# Fitting a nanobody to a Rothia DUF2247 protein

How do we cover a protein surface where greasy side chains sit among charged ones? Burying hydrocarbon is generally favorable, but stripping water from a charge is costly unless a partner compensates. Our site, on a DUF2247 family protein from Rothia, poses both tasks at once.

Here is the target, possibly one domain of the full protein: MLLGTYYIGYEGIRKSALTWQGLRWGLAQGYISRADILRYASDRLKEDSSDLEYELYQCKPDHTYRVDGILAELARHEGPPELTNPDPGSTDPRHALWLYLLLKHVYEHRKNFDDPLGEVEILHADFGYPEDVTPFVRYMPPTDYDPSTYTHQENIDRLYALWEAYLREAKTRFEG

And here is our starting nanobody: EVQLVESGGGLVQAGGSLRLSCVASGIDFGLRSMAWYRQPPGNERDWVATIFLDLTLYADSVKGRFTVSRDNAKNTLYLQMNSLEPEDTATYYCWDFRDFIWGQGTLVTVSS

In silico complex, binder last:
Amino acid sequence: MLLGTYYIGYEGIRKSALTWQGLRWGLAQGYISRADILRYASDRLKEDSSDLEYELYQCKPDHTYRVDGILAELARHEGPPELTNPDPGSTDPRHALWLYLLLKHVYEHRKNFDDPLGEVEILHADFGYPEDVTPFVRYMPPTDYDPSTYTHQENIDRLYALWEAYLREAKTRFEG
Amino acid sequence: EVQLVESGGGLVQAGGSLRLSCVASGIDFGLRSMAWYRQPPGNERDWVATIFLDLTLYADSVKGRFTVSRDNAKNTLYLQMNSLEPEDTATYYCWDFRDFIWGQGTLVTVSS
């Protein structure tokens, strides 16, 4: 069970290319609701969409059994195994996308968190200590500079700058 | 007010062992990332070990000899130091990454 609890909603996912397995996993974690998934899927509905996608389009969010059944079938047809919680060292791109979305959400809403850098620590641990996030994780010893030669505020500013740089790079990968 | 109080330092012969403690007050210890640093005489503070949840990290100079641990019920951070060398002589500090707070330090002197 992951320590971090976040609801990011439709606005958090609307620009990204989540798979059905990714959407199901996000629903299970509470990051998004069934209503968010239905809205996300509706935006992507096309004339050549599958029968299952059209069935999902016809659902209401409170038809929970039917929605969950259709999502399970859509996920099964994707081919890859069902997405589960990250193991340490996970390189699964579906985890990487969710981590980006959660780190983006915390950054954008940082005024609503008592310790936004603490949320980064939790997300880093929950997602298996991914190396691309490590540079802005407050408890990780840096390898390219000596923090003792900088003020406390300078060290904090560096962490935020690295977090912002991560978000810029990840945006081109995931919101293209 | 957040306070960190280190203890357990002293004089020990090379090859010996010591266990340092850091008692925290005024914080919820459980989800805090914490560390041990040390300051050898006349030198800068050096990182020694970090603990967050199940994760422990060690400086290369202390790997295999030092063990960091915590007891959340007692709000206490520990550093078990084994196979001590004269180069381990320093004032040892605990550190709270969230509030950026040092304790007062505890002196460890390792004699040859």
């Amino acid at each position: 069970m992951l320590l971090g609890t976040y609801y990011i909603g439709y606005e958090g996912i609307r620009k990204s290319a989540l798979t059905w397995q990714g959407l199901r996993w996000g629903l299970a974690q509470g990051y998004i609701s069934r209503a968010d998934i239905l809205r996300y899927a509706s935006d992507r509905l096309k004339e050549d969409s599958s029968d299952l996608e059209y069935e999902l389009y016809q659902c209401k969010p409170d038809h929970t059994y039917r929605v969950d059944g259709i999502l399970a079938e859509l996920a099964r047809h994707e081919g890859p195994p069902e997405l589960t919680n990250p193991d340490p060292g996970s390189t699964d791109p579906r985890h990487a996308l969710w981590l980006y979305l959660l780190l983006k959400h915390v950054y954008e809403h940082r005024k609503n968190f008592d310790d936004p850098l603490g949320e980064v620590e939790i997300l880093h641990a929950d997602f298996g200590y991914p190396e691309d996030v490590t540079p802005f994780v407050r408890y990780m010893p840096p390898t390219d500079y000596d923090p003792s030669t900088y003020t406390h505020q300078e060290n904090i500013d560096r962490l935020y700058a690295l977090w912002e740089a991560y978000l810029r790079e990840a945006k081109t990968r995931f919101e293209g | 007010e957040v306070q960190l109080v280190e203890s357990g330092g002293g004089l020990v012969q090379a090859g010996g062992s010591l266990r340092l403690s850091c008692v925290a007050s005024g914080i919820d210890f459980g989800l805090r990332s914490m560390a041990w640093y040390r300051q050898p005489p006349g030198n800068e503070r050096d990182w020694v070990a970090t603990i967050f949840l199940d994760l422990t990290l060690y400086a290369d100079s202390v790997k295999g000899r030092f063990t960091v641990s915590r007891d959340n019920a007692k709000n206490t951070l520990y550093l078990q130091m084994n196979s001590l060398e004269p180069e381990d002589t320093a004032t040892y500090y605990c550190w709270d990454f969230r509030d950026f707070i040092w304790g007062q330090g505890t002196l460890v002197t390792v004699s040859s």

Every structure and binding effect here is a computed prediction, and none is an experimental finding. Residues are numbered sequentially along each chain, not by an antibody scheme.

At the start, the target's Y139 is surrounded by the nanobody's three binding loops: S33 from CDR1, T50, F52 and L55 from CDR2, and F97 from CDR3. Elsewhere, the nanobody's L53, L57, R98 and F100 meet the target's L3, M140, D115 and H152, respectively. Each design edits the best nanobody so far, which we call the baseline, and is compared with it.

## 1. T50V, L53M and L57F

We first assess T50V, L53M and L57F together, and predicted binding is far weaker than the baseline's. The original CDR2 residues touch the target's Y139, L3 and M140, respectively, while the variant has no reliable placement. We cannot single out a culprit, and we keep none of the edits.

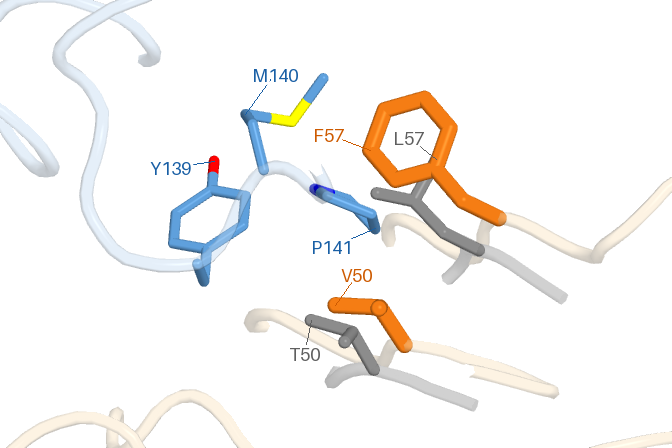
L57F and T50V near target Y139, M140 and P141, with old side chains gray, new ones orange and target residues blue. Here and below, any dashes link polar atoms that lie close in one sampled model; the text follows the consensus of the predictions, so the two can differ.

## 2. F29L, L31R and S33A

If we introduce F29L, L31R and S33A in CDR1, we see tighter predicted binding. Position 29 has no lasting target contact either way. L31 grazes the target's L3, and R31 grazes I122 as well. Alanine at 33 gives up serine's hydrogen bond to target E121 but stays against Y139, so that bond appears dispensable here. No edit earns the credit alone, and all three enter the baseline.

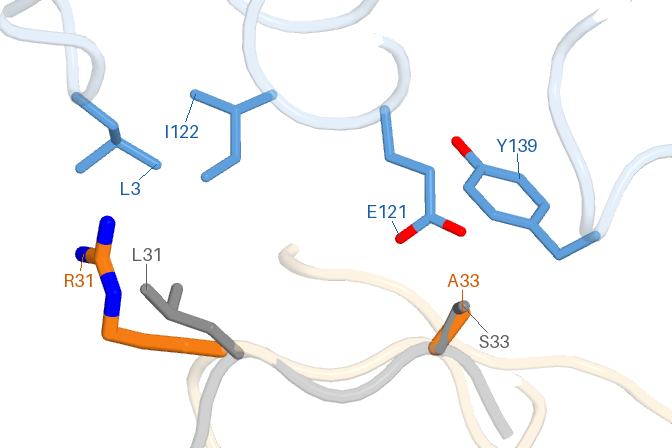
S33A and L31R with target L3, E121, I122 and Y139.

## 3. L57V

With L57V in place, predicted binding falls sharply. This CDR2 leucine rests on the target's M140, and valine loses the contact. Both are hydrophobic, so the likely problem is valine's shorter reach. Leucine stays.

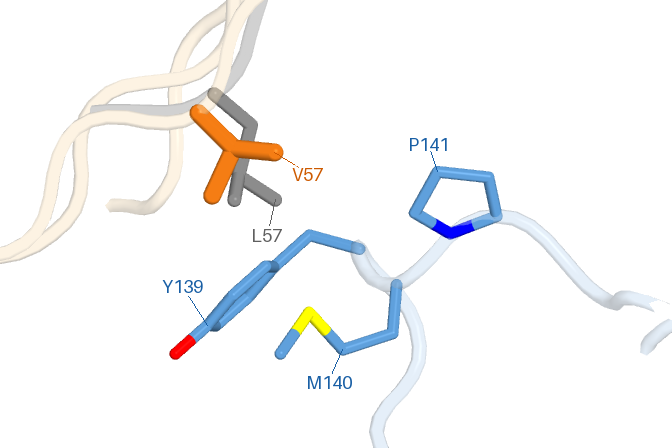
L57V beside target Y139, M140 and P141.

## 4. F52N

Next we assess F52N, whose modelled binding is far weaker than the baseline's. In CDR2, F52 lies across the target's helix residues E121 and I122 and its loop residue Y139. With asparagine, no dependable complex emerges. A small polar amide probably cannot replace that broad ring, which we retain.

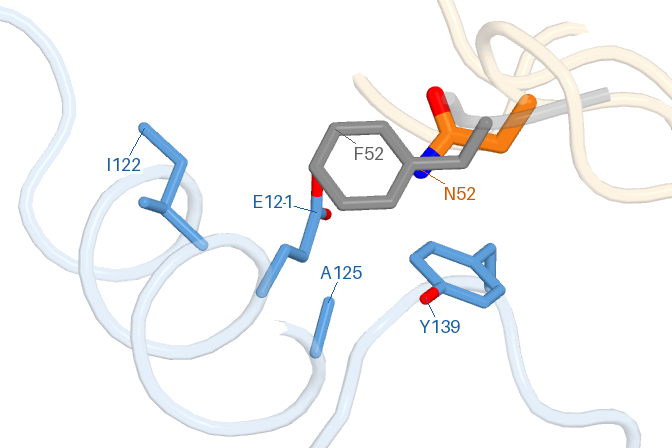
F52N among target E121, I122, A125 and Y139.

## 5. G30R

If we introduce G30R, we get tighter computed binding. Neither residue at this CDR1 position holds a target contact, but the neighboring R31 now settles against the target's L3. Replacing a flexible glycine may help by shaping the loop. G30R joins the baseline.

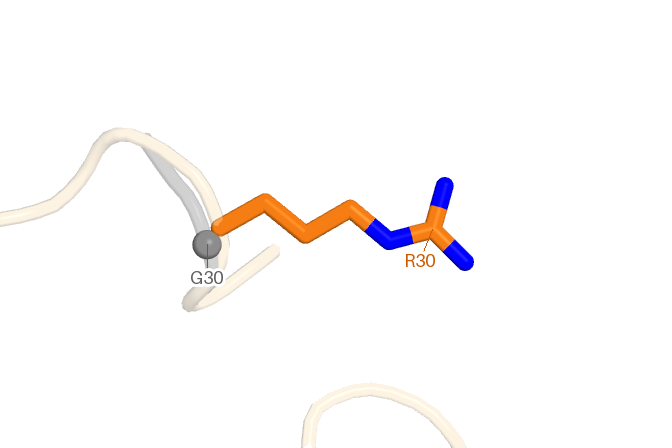
G30R, with no target residue close enough to draw.

## 6. T56L

With T56L in place, expected binding falls. This CDR2 position makes no persistent contact before or after, so the contacts do not explain the loss. We keep threonine.

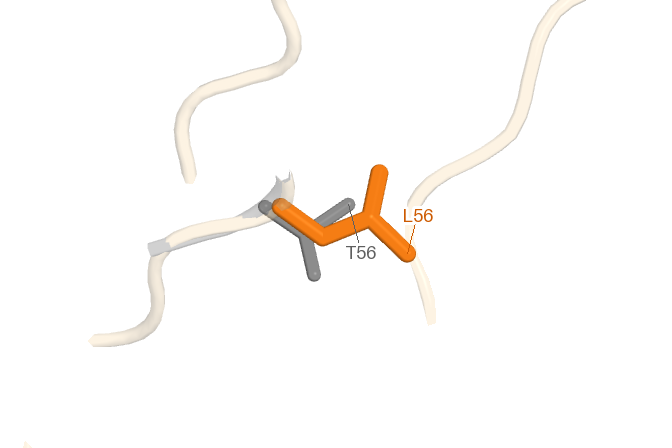
T56L, with no target residue within drawing range.

## 7. A33S, F52R and F100Y

Now we assess A33S, F52R and F100Y together, and predicted binding is far below the baseline's. Beforehand, A33 touches target Y139, F52 spans target E121, I122 and Y139, and F100 meets target H152. Afterwards, the nanobody's placement is uncertain. A charge replacing the ring at 52 is a plausible cause, but this design cannot isolate it. The baseline stands.

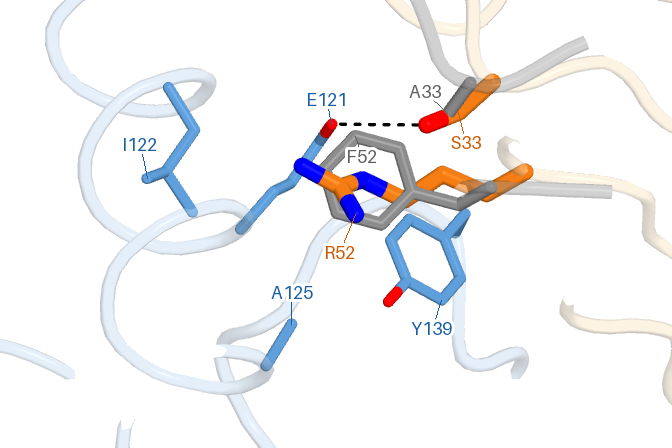
F52R and A33S with target E121, I122, A125 and Y139.

## 8. L57R

If we introduce L57R, we see much looser modelled binding. Leucine's contact with target M140 gives way to a complex too uncertain to interpret. Arginine has the length that valine lacks, which suggests that this position needs nonpolar character as well as reach. We keep L57.

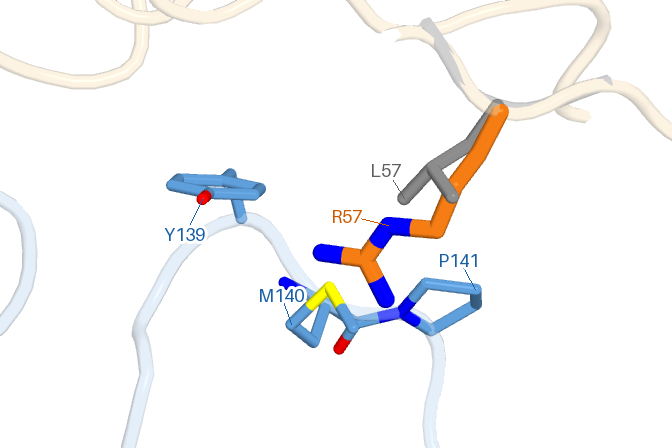
L57R laid onto the earlier design's pose, near target Y139, M140 and P141.

## 9. F97Q

With F97Q in place, computed binding drops steeply. This CDR3 phenylalanine leans on the target's Y139, whereas the glutamine variant finds no convincing fit. The tyrosine ring presumably prefers a broad nonpolar neighbor to an amide. F97 remains.

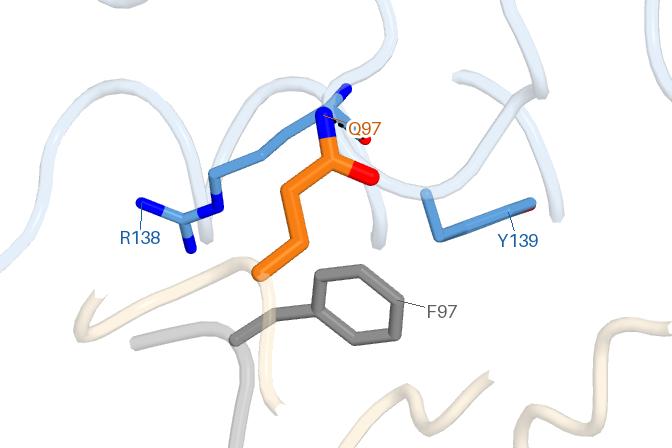
F97Q next to target R138 and Y139.

## 10. F52L

Here we assess F52L, and its predicted binding is much weaker than the baseline's. Where phenylalanine bridges target E121, I122 and Y139, leucine yields no trustworthy arrangement. Being hydrophobic is apparently not enough, and the ring's size or flatness may matter. We keep F52.

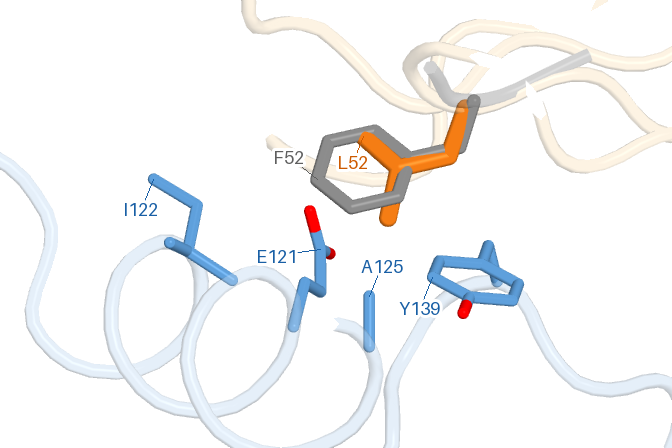
F52L among target E121, I122, A125 and Y139.

## 11. R98F

If we introduce R98F, we see far looser predicted binding. R98, in CDR3, lies against the target's D115 and forms a salt bridge with it. Phenylalanine has no charge to offer that carboxylate, which may be why the variant cannot be placed reliably. Arginine stays.

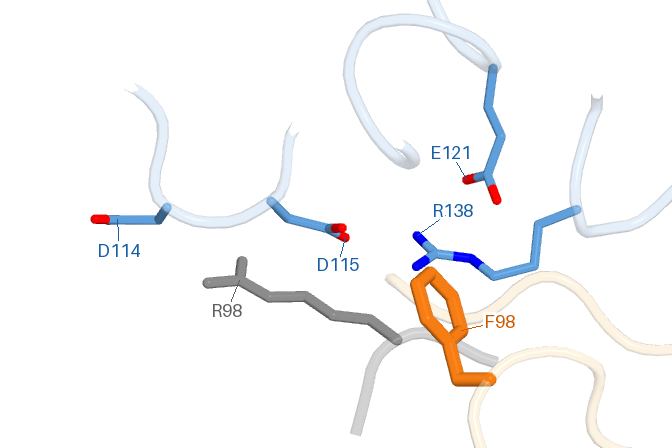
R98F with target D114, D115, E121 and R138.

## 12. R98Y

With R98Y in place, modelled binding falls a long way. Tyrosine still touches target D115, but the salt bridge is gone. Taken with the phenylalanine result, this suggests that contact alone cannot stand in for charge pairing. The baseline keeps R98.

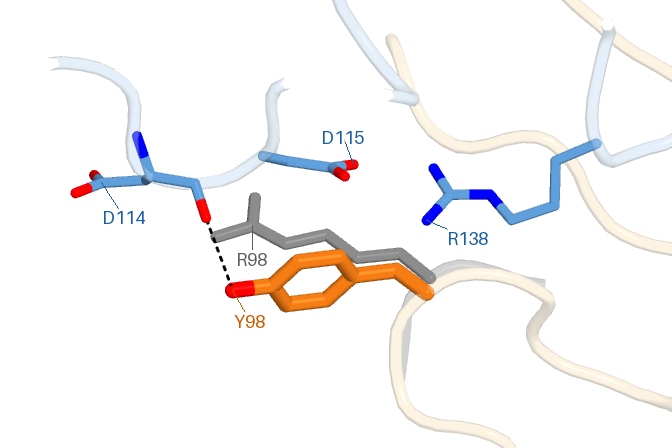
R98Y with target D114, D115 and R138.

## 13. L55T

We turn to L55T, whose expected binding is weaker than the baseline's. This CDR2 leucine nestles against the target's Y129 and Y139. Threonine trades that packing for a hydrogen bond to Y129, and the nanobody's R31 also loses its hold on target L3. The new bond seems not to repay the lost packing, so leucine stays.

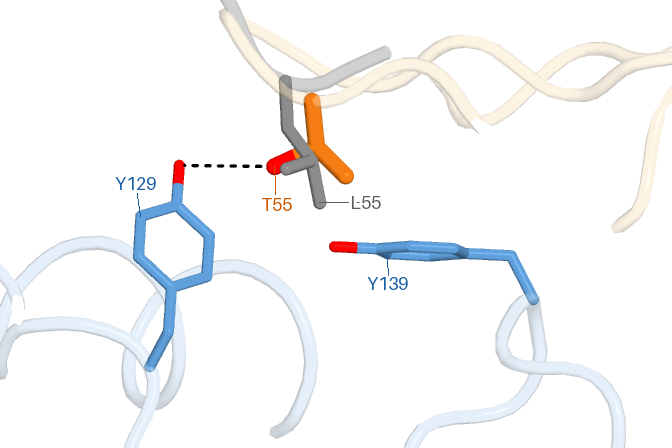
L55T beside target Y129 and Y139.

## 14. F52V

If we introduce F52V, we get much looser computed binding. The ring's contacts with target E121, I122 and Y139 give way to an ill-defined complex. Valine is smaller even than leucine and probably cannot span from helix to loop. F52 is retained.

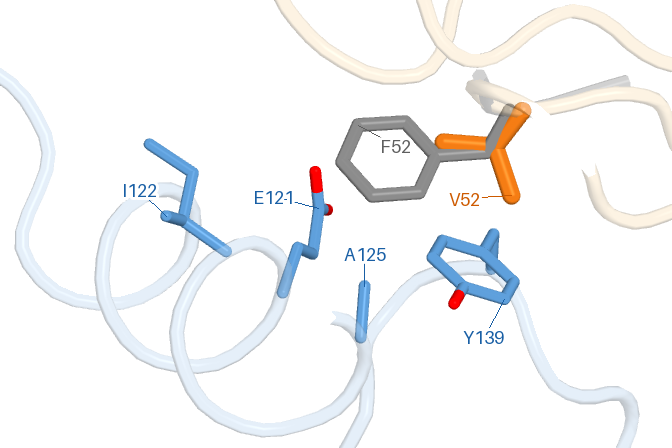
F52V among target E121, I122, A125 and Y139.

## 15. L55P

With L55P in place, predicted binding plunges. Leucine contacts target Y129 and Y139, while the proline variant has no clear way of sitting on the target. Proline offers less reach and restricts the backbone, so it may also distort CDR2. We discard the edit.

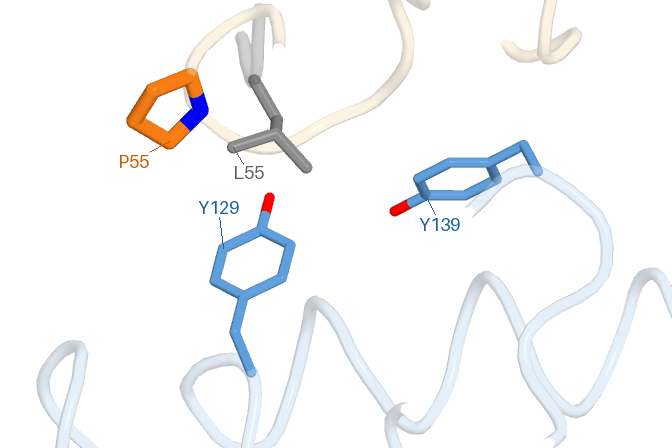
L55P laid onto the earlier design's pose, beside target Y129 and Y139.

## 16. F100M

Now we assess F100M, and its modelled binding is stronger than the baseline's. Methionine preserves this CDR3 position's contact with target H152, and the nanobody's R98 gains one with target R138. Perhaps the flexible side chain lets the loop settle more comfortably. We carry F100M forward.

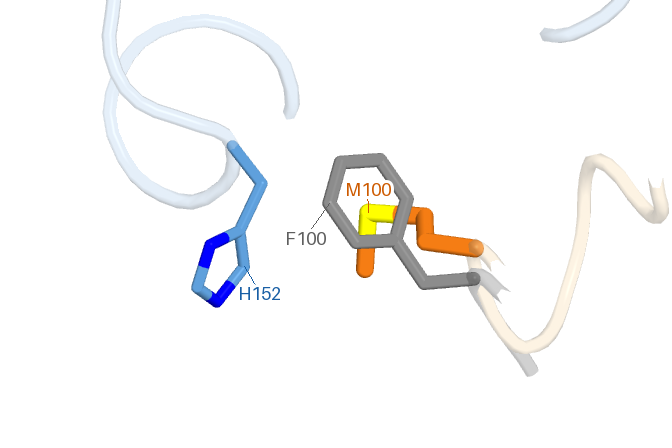
F100M next to target H152.

## 17. T50W

If we introduce T50W, we see far looser predicted binding. The compact threonine in CDR2 sits against target Y139, and with tryptophan no credible placement appears. The bulky indole probably overcrowds the side chains around that tyrosine. T50 stays.

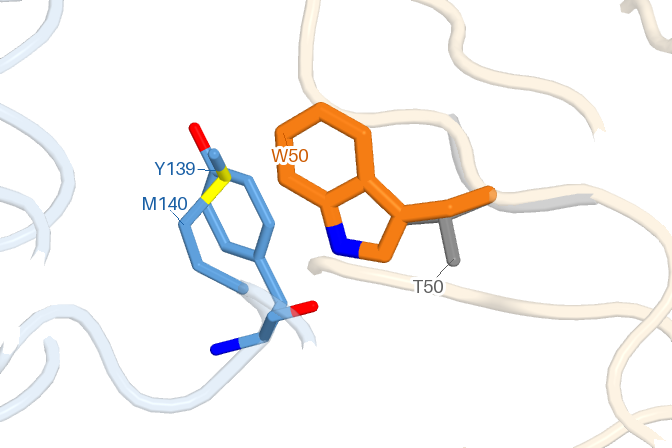
T50W laid onto the earlier design's pose, near target Y139 and M140.

## 18. R31Y

With R31Y in place, computed binding stays about level. In CDR1, arginine touches target L3 and I122, while tyrosine keeps only L3. Neither the charge nor the I122 contact seems essential at this position, but without a gain we keep R31.

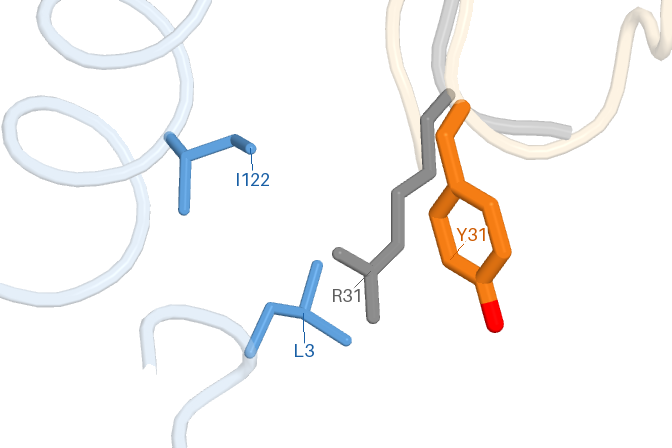
R31Y with target L3 and I122.

## What this target wants from a binder

The best design carries F29L, G30R, L31R, S33A and F100M. Its predicted binding is far stronger than the starting nanobody's, and its interface is modelled with confidence.

Here is its sequence: EVQLVESGGGLVQAGGSLRLSCVASGIDLRRRAMAWYRQPPGNERDWVATIFLDLTLYADSVKGRFTVSRDNAKNTLYLQMNSLEPEDTATYYCWDFRDMIWGQGTLVTVSS

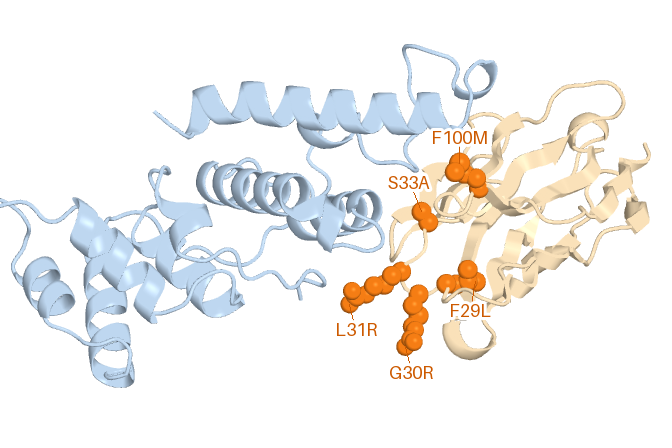
The final complex, with the target pale blue, the nanobody pale orange and side chains that differ from the start as orange spheres.

The predictions favor a close-fitting, largely nonpolar collar around the target's Y139. On the nanobody, that means compact residues at 33 and 50, phenylalanines at 52 and 97, and leucine at 55, which also reaches target Y129. Beyond the collar, they favor leucine at 57 against target M140 and arginine at 98 to pair with target D115.

The predicted gains come from CDR1, including an arginine at 30 that seems to act indirectly, and from methionine at 100 against target H152. The nanobody's position 31 accepts either arginine or tyrosine beside target L3.

The predictions disfavor smaller or polar replacements for the nanobody's rings at 52 and 97, great bulk at 50, threonine or proline at 55, leucine at 56, a shorter or charged residue at 57, and a neutral ring at 98. Above all, they favor preserving the shape of the nonpolar contacts and keeping the salt bridge beside them.